# Substitutions in a minibinder against a bacterial DUF4377 protein

The target was a bacterial DUF4377 domain-containing protein.

Target sequence: MTVHAMPYVLRKIIIADHQVDCVGVAPQSCLLTKPAEQANADWEYRYSGIEGFDFEPNYEYTLLIKNTPISNPPADASSIHSTLIKVIEKQKTKS

Starting binder sequence: GVYDLNIDIIKNYLKSLILKNPNKKVVRFKDKGRTVFMKFRRDKKNPSLYHVTLAVPMDPSKTKFDDDDLEKYVIYDFTLDLNEQ

Structure prediction before any mutation:
Amino acid sequence: MTVHAMPYVLRKIIIADHQVDCVGVAPQSCLLTKPAEQANADWEYRYSGIEGFDFEPNYEYTLLIKNTPISNPPADASSIHSTLIKVIEKQKTKS
Amino acid sequence: GVYDLNIDIIKNYLKSLILKNPNKKVVRFKDKGRTVFMKFRRDKKNPSLYHVTLAVPMDPSKTKFDDDDLEKYVIYDFTLDLNEQ
Repeated sequence: MTVHAMPYVLRKIIIADHQVDCVGVAPQSCLLTKPAEQANADWEYRYSGIEGFDFEPNYEYTLLIKNTPISNPPADASSIHSTLIKVIEKQKTKS
Repeated sequence: GVYDLNIDIIKNYLKSLILKNPNKKVVRFKDKGRTVFMKFRRDKKNPSLYHVTLAVPMDPSKTKFDDDDLEKYVIYDFTLDLNEQ
């Protein structure tokens, strides 16, 4: 039998407490993310989802995610599939 | 990128490492000059089946496994059956 394993990389990211309107292939909502180790970095637009993560407004999240390459991705799509491993922190931001 | 680990080529070597190191938490070996760390556990229901994790440091100079810094590794998860070829 053949052993099949796709390599992956783990990442910690911060998710802002709101989404923004953005334009990918078409108008959509984007998450705002940044690397957890660079908390002072500018927010980056994220067009693709994170499998297993259900965004809830008014919470800032720190997530551990698994990034797996996509074999033969479509030209207009992400080359990385992201899966939620763990919510490290979920902190309500409004009072 | 630069390094590609072919598990099918090395699978019998990995089985031998499991058998020789039944009580080790992490086994270190070299593949194509790169250090690779192996963790494994036996399946609870099938004693010939092992759940294996290989971690390849992104920094090729790393010689110690740092369980608290997993973001610095490319990781492979799979199973090996000692009774299969």

All structures and binding outcomes below came from computational prediction, and none was measured.

## Trial 1: Y73L/I75V/Y76M

These substitutions fell in the binder's fourth strand. Y73 grazed target Y8 and V9, and Y76 lay against target A5 and P7. I75 made a backbone-to-backbone hydrogen bond with target Y8 and contacted both that residue and L10.

Predicted affinity was much lower than for the starting design, which remained the current lead. The variant could not be placed reliably on the target. Shrinking three side chains at once may have left the paired strands with too little support.

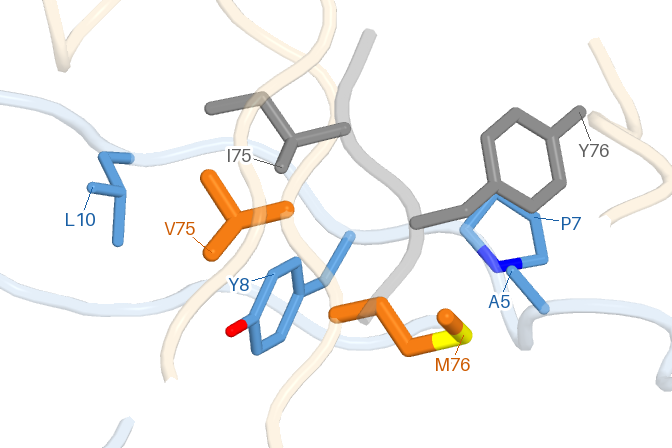
Binder substitutions I75V/Y76M near target A5, P7, Y8 and L10, with old side chains gray, new ones orange and target residues blue. The close-ups each come from a single predicted structure, whose polar contacts are dashed; the text follows the consensus of the predictions, so the two can differ.

## Trial 2: I7W/Y76I/D77G

Binder I7, in the first helix, rested against target V3. On the fourth strand, Y76 covered target A5 and P7, while D77 contacted and hydrogen-bonded to target Y8.

The combination was predicted to be severely damaging and gave no dependable binding model. Crowding by tryptophan, loss of the tyrosine ring and a flexible glycine in the strand were all plausible causes.

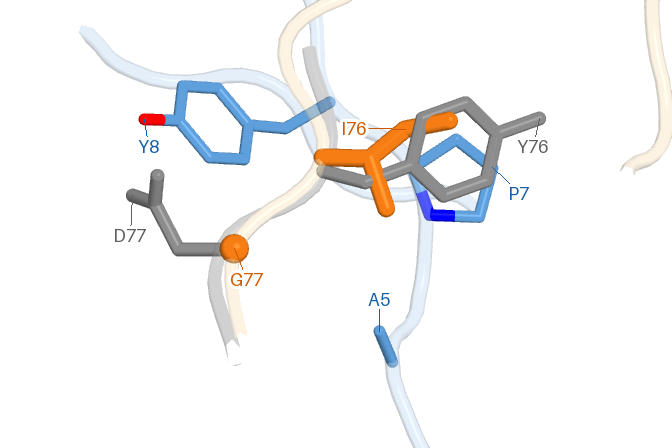
Y76I/D77G near target A5, P7 and Y8, with the variant superimposed on the earlier design's pose.

## Trial 3: M58N/T79Y/E84L

Two binder loop residues, M58 and E84, touched target V9 and M1, respectively. T79, in the fourth strand, had no consistent partner on the target.

Predicted affinity fell sharply, and the binding arrangement became uncertain. Polar asparagine would probably suit the hydrophobic V9 less well than methionine, but its effect could not be separated from the other two.

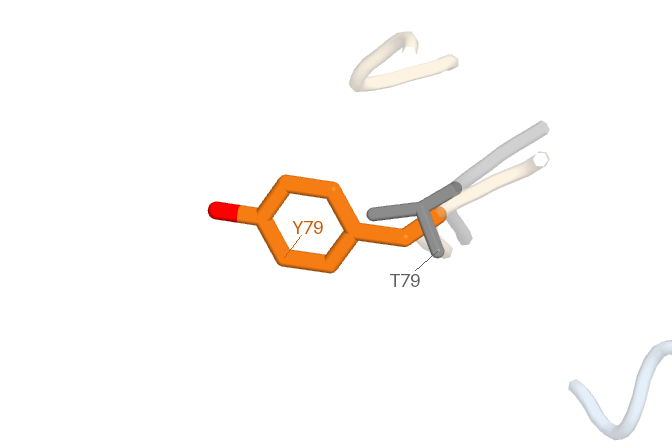
T79Y superimposed on the earlier design's pose, with no target residue near enough to draw.

## Trial 4: I9A/T35S/Q85N

Binder I9 in the first helix and T35 in the second strand made no regular contact with the target. The terminal Q85 only brushed target M1.

These substitutions were predicted to be tolerated, with no clear gain, so the current lead stayed. N85 still brushed M1, and the other two remained outside the interface, which probably explained why shorter side chains mattered little.

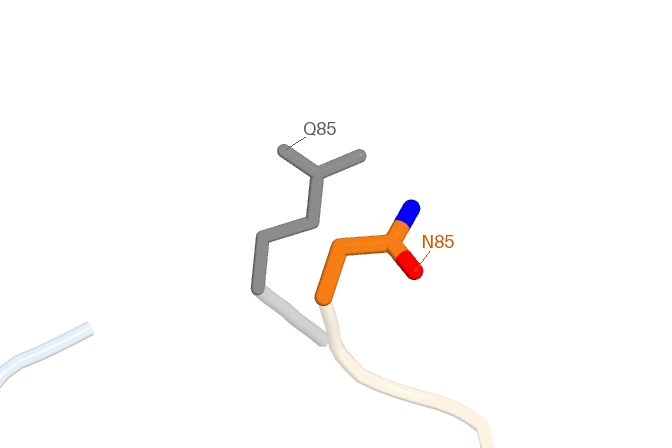
Q85N, with no target residue close enough to show.

## Trial 5: I7Y/K11I/V74R

In the binder's helix, I7 contacted target V3, and K11 donated a hydrogen bond to the backbone of target M1. V74, in the fourth strand, lightly touched target P7, Y8 and V9.

Predicted affinity was lower. Y7 lost hold of target V3, and I11 reached it but could not replace lysine's hydrogen bond. R74 remained peripheral. Binder D8 also lost V3, and M58 lost target V9. New polar contacts from binder D67 and E71 to target L10 through K12, including a salt bridge, apparently failed to compensate.

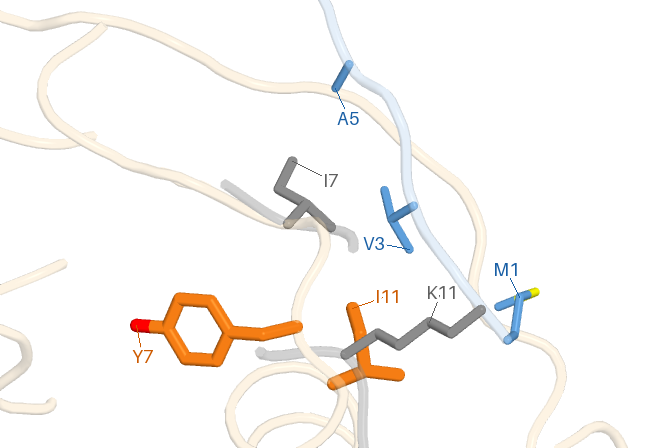
I7Y/K11I beside target M1, V3 and A5.

## Trial 6: E71S/Q85M

Binder loop residue E71 lay against target R11 and K12, hydrogen-bonding to R11 through its own backbone and also to the backbone of K12. It sat near the similarly charged target E37. Binder Q85 grazed target M1.

The pair was predicted to be damaging. S71 only skimmed target L10 and R11, M85 made no lasting contact, and binder D8, I75 and Y76 each lost a packing contact. Serine was probably too short to fill the glutamate's place.

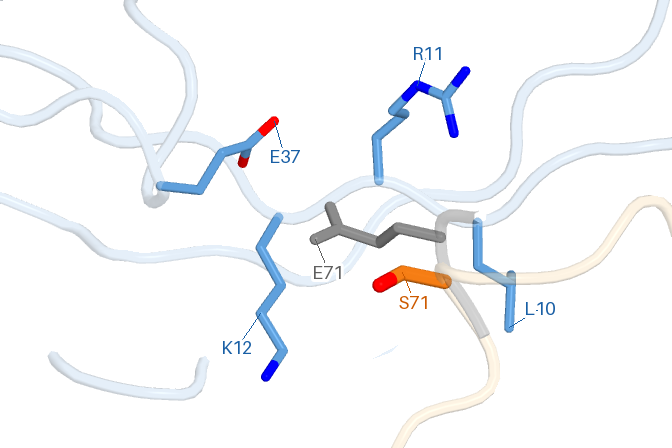
E71S among target L10, R11, K12 and E37.

## Trial 7: D4T/D8N

Binder D4 lay in a loop with no persistent target contact. D8, in the helix, touched target T2 and V3 and hydrogen-bonded to the V3 backbone.

Predicted affinity was higher, and this variant became the current lead. N8 kept the aspartate's contacts, while T4 made none, so the contacts did not explain the gain. Removing two negative charges may have helped, since a neutral amide is generally easier to bury than a carboxylate, but neither substitution was tested alone.

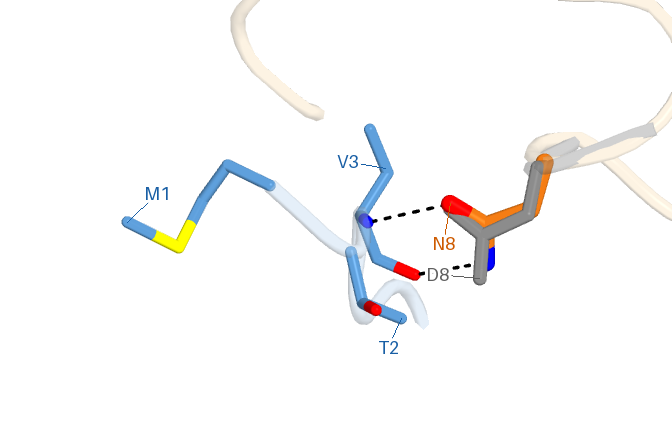
D8N next to target M1, T2 and V3.

## Trial 8: K11R/F78M

Binder K11 hydrogen-bonded to the target M1 backbone, and F78, in the fourth strand, pressed against target V3 and A5.

Relative to the new lead, predicted affinity was lower. The arginine contacted target T2 in place of the M1 bond, M78 scarcely reached V3, and binder N8 lost its hold on T2 and V3. The helix may have depended on both lysine's geometry and the broad phenyl ring to stay seated.

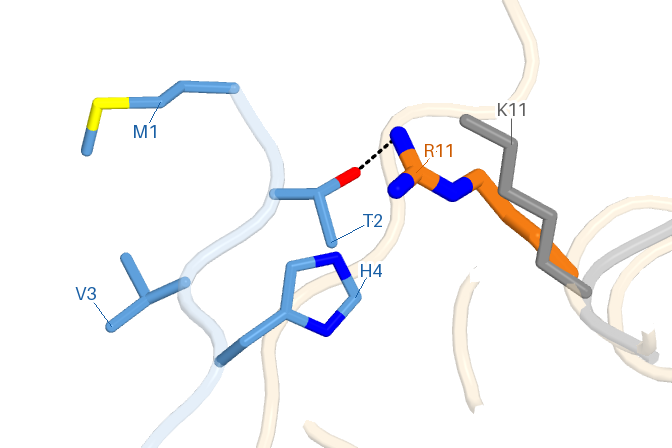
K11R alongside target M1, T2, V3 and H4.

## Trial 9: E71A/V74A

Binder E71 contacted and hydrogen-bonded to target R11 and K12, whereas V74 made only glancing contact with target P7 through V9.

Introducing both alanines was predicted to be strongly damaging. A71 kept only its backbone hydrogen bond to R11, and A74 retained the glancing contacts. This pointed toward the missing glutamate side chain, although alanine at 74 may also have destabilized the strand.

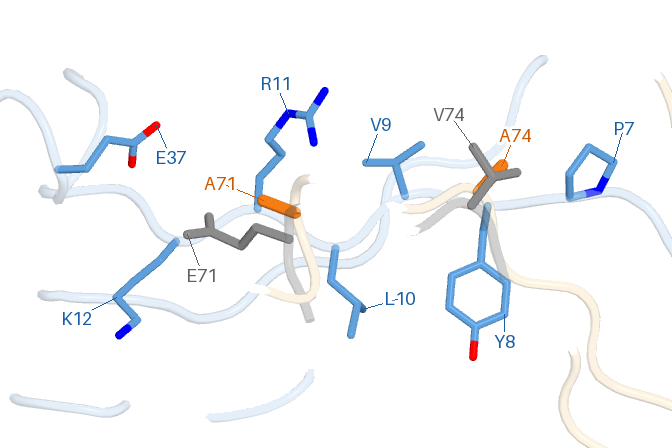
E71A/V74A with target P7 through K12 and E37.

## Trial 10: I7S/K11L/L80Y

Binder I7 sat against target V3, K11 bonded to the target M1 backbone, and L80, in the fourth strand, just reached V3.

Predicted affinity dropped. L11 contacted target M1 and V3, but S7 only grazed M1 and Y80 had no regular partner. Binder N8 lost V3, and E84 lost M1. As in trial 5, new hydrophobic contact at position 11 seemed insufficient to offset the losses around it.

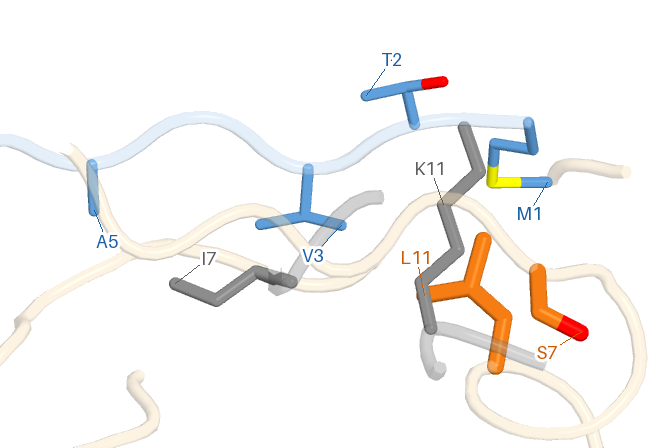
I7S/K11L near target M1, T2, V3 and A5.

## Trial 11: Y76F/F78M

On the binder's fourth strand, Y76 rested against target P7 and F78 against target V3 and A5.

The variant had much lower predicted affinity, and no trustworthy complex emerged. F78M had now appeared in two weakened designs, suggesting that flexible methionine replaced the ring poorly. Loss of the tyrosine hydroxyl could also have contributed.

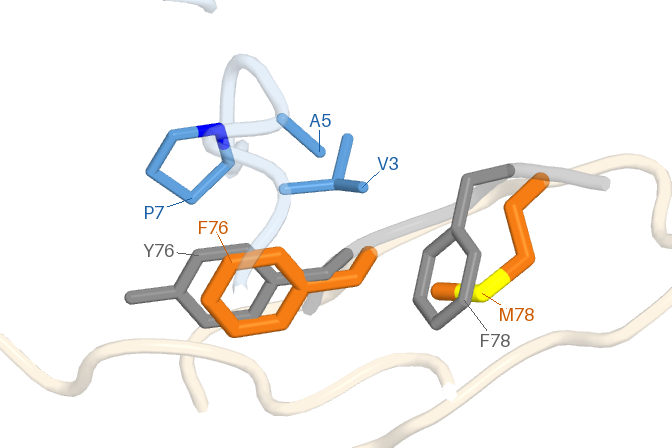
Y76F/F78M facing target V3, A5 and P7.

## Trial 12: E71Q/F78Y/E84V

These substitutions spanned the interface: binder E71 engaged target R11 and K12, F78 covered V3 and A5, and E84 touched M1.

Together they were predicted to be highly damaging. Q71 kept R11 and hydrogen-bonded to target E37, but lost K12. Y78 contacted target H4 instead of V3 and A5, V84 hardly reached M1, and binder N8 lost T2 and V3. The added hydroxyl at 78 may have displaced the ring from its nonpolar site.

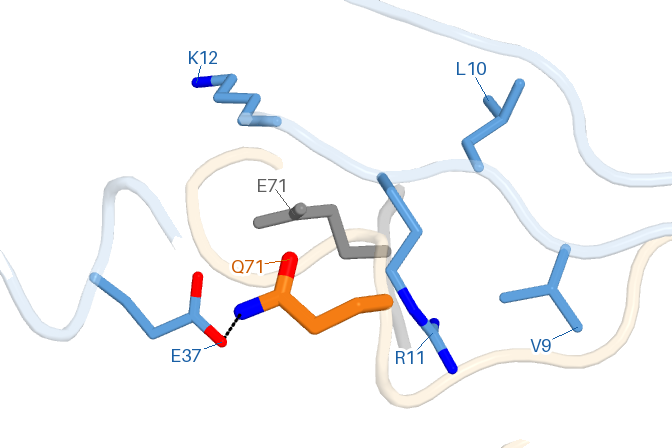
E71Q with target V9, L10, R11, K12 and E37.

## Trial 13: R42Q/A55F/E84D

Binder R42 and A55, in the second and third strands, had no sustained contact with the target. E84 lay against target M1.

This set was predicted to be advantageous and was carried forward as the current lead. D84 preserved the M1 contact, and Q42 and F55 stayed outside the interface, so no new contact accounted for the gain. Phenylalanine might have improved packing within the binder, but its contribution was not isolated.

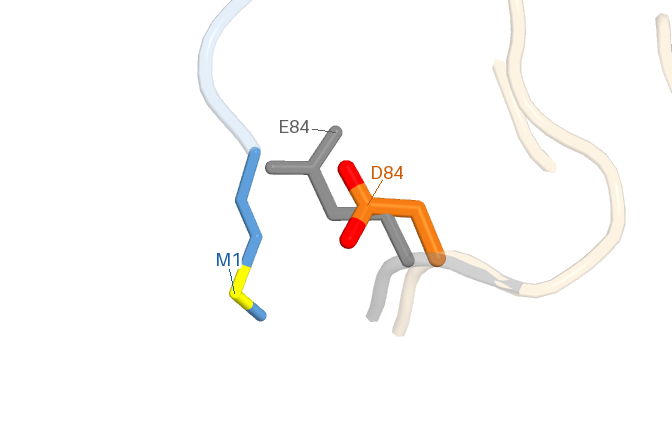
E84D beside target M1.

## Trial 14: I75L/D77G

Binder I75 paired with the target Y8 backbone and contacted Y8 and L10. D77 touched and hydrogen-bonded to the same tyrosine.

Predicted affinity was lower than for the current lead. L75 preserved isoleucine's contacts, but G77 lost the hydrogen bond and only skimmed target A5 and Y8. Binder N8 and F78 lost packing against target V3, and M58 against V9. Glycine was the likelier cause, as it removed a side chain and could loosen the strand.

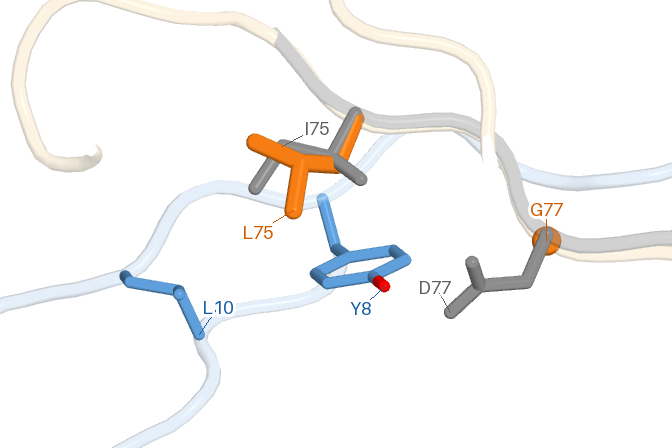
I75L/D77G next to target Y8 and L10.

## Trial 15: E71M/D77V

Both binder carboxylate residues made hydrogen bonds, E71 with target R11 and K12, and D77 with target Y8.

The hydrophobic replacements were predicted to be damaging. M71 lay against target L10, R11 and K12, and V77 against Y8, but the hydrogen bonds disappeared. Binder L70 also lost target L10. Nonpolar contact alone appeared insufficient at one or both sites.

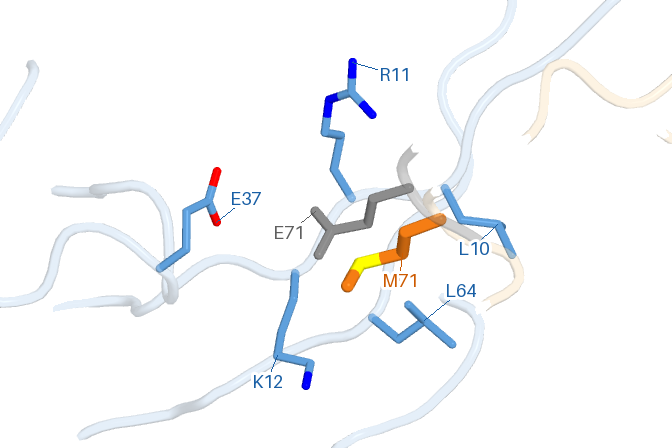
E71M among target L10, R11, K12, E37 and L64.

## Trial 16: V2P/I9G/P22L

Binder loop residues V2 and P22 and helix residue I9 all lacked regular target contacts.

Predicted affinity was essentially unchanged, and the current lead was kept. The new residues remained outside the interface, which probably explained their tolerance. An added contact between binder Y76 and target A5 brought no evident benefit.

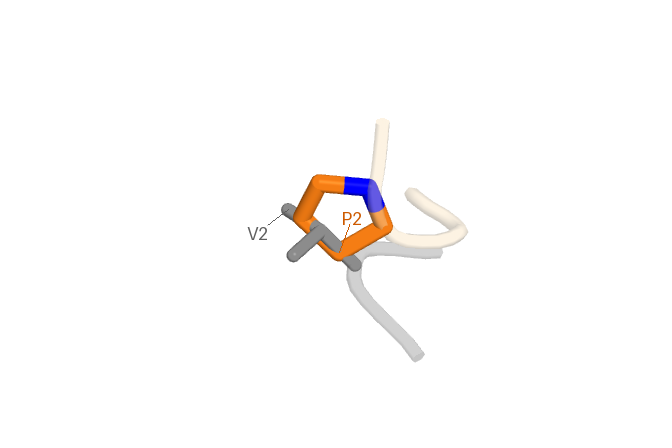
V2P, with no target residue within drawing range.

## Trial 17: Q42R/E71D

The first substitution restored the original arginine at a binder position that did not engage the target. The second shortened E71, the partner of target R11 and K12, by one methylene group.

Predicted affinity was lower. R42 made no contact, while D71 lost R11 and K12 yet stayed near the negative target E37. Aspartate probably kept the repulsion without the useful reach, although the reversion at 42 may have contributed.

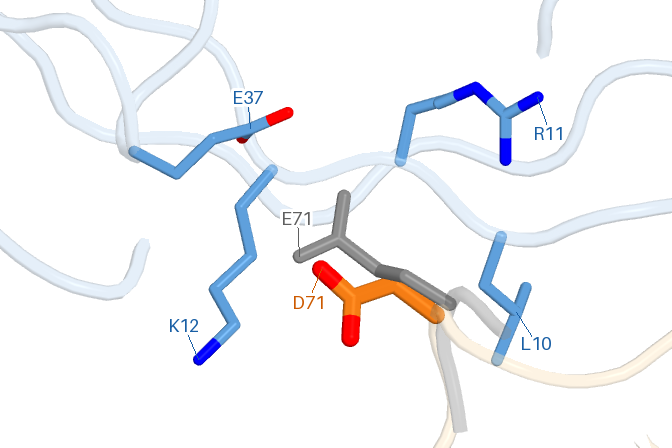
E71D near target L10, R11, K12 and E37.

## Trial 18: E71Q/Y73F

Binder E71 engaged target R11 and K12 close to E37, and Y73 lightly touched target Y8 and V9.

The pair was predicted to be tolerated but did not displace the current lead. Q71 kept both hydrogen bonds and the packing against R11, F73 kept its light contacts, and binder Y76 gained target A5. Length and polarity therefore seemed more important than charge at 71. This also suggested that the large predicted loss in trial 12 arose mainly from F78Y, E84V or both.

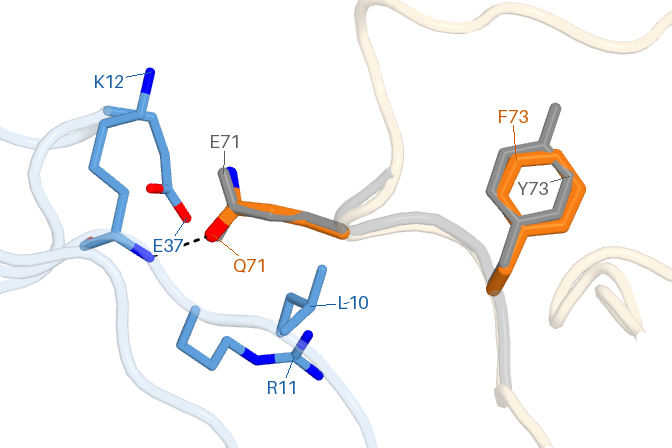
E71Q/Y73F with target L10, R11, K12 and E37.

## The final design

The best design came from trial 13 and carried D4T/D8N/R42Q/A55F/E84D. Its interface was modelled with confidence, and its predicted affinity was higher than that of the starting design.

Final binder sequence: GVYTLNINIIKNYLKSLILKNPNKKVVRFKDKGRTVFMKFRQDKKNPSLYHVTLFVPMDPSKTKFDDDDLEKYVIYDFTLDLNDQ

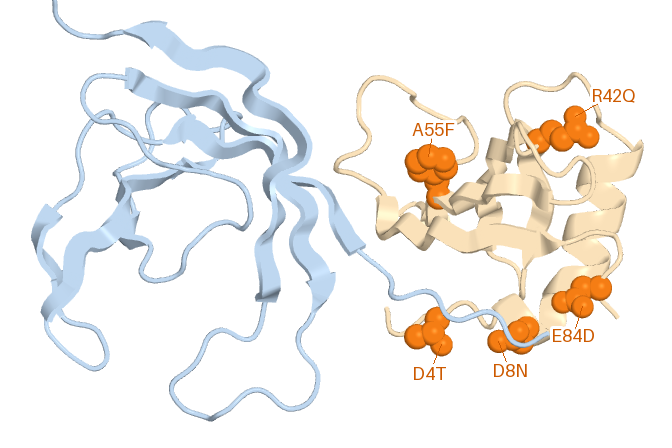
The final complex, with the target pale blue, the binder pale orange and side chains that differ from the start as orange spheres.

## What the predictions favored for this target

The modelled interface followed the target's first twelve residues. At its center, the predictions favored a binder strand paired with target Y8, with a hydrophobic side chain at 75 against Y8 and L10, tyrosine at 76 over P7, and a hydrogen-bonding aspartate at 77. Binder M58 and L70 added nonpolar contacts with target V9 and L10, though L70 was never varied.

Around target M1 through A5, the favored binder residues were I7 and F78 for hydrophobic packing, N8 and K11 for hydrogen bonds to the target backbone, and D84 against M1. At target R11 and K12, binder position 71 called for a long polar side chain, either glutamate or glutamine.

The predictions argued against shortening 71, placing glycine at 77, replacing the rings at 76 and 78, or exchanging hydrogen bonds for hydrophobic contact. Both predicted gains preserved the interface while also changing residues outside it. Because substitutions were always combined, these preferences remained inferences about individual positions.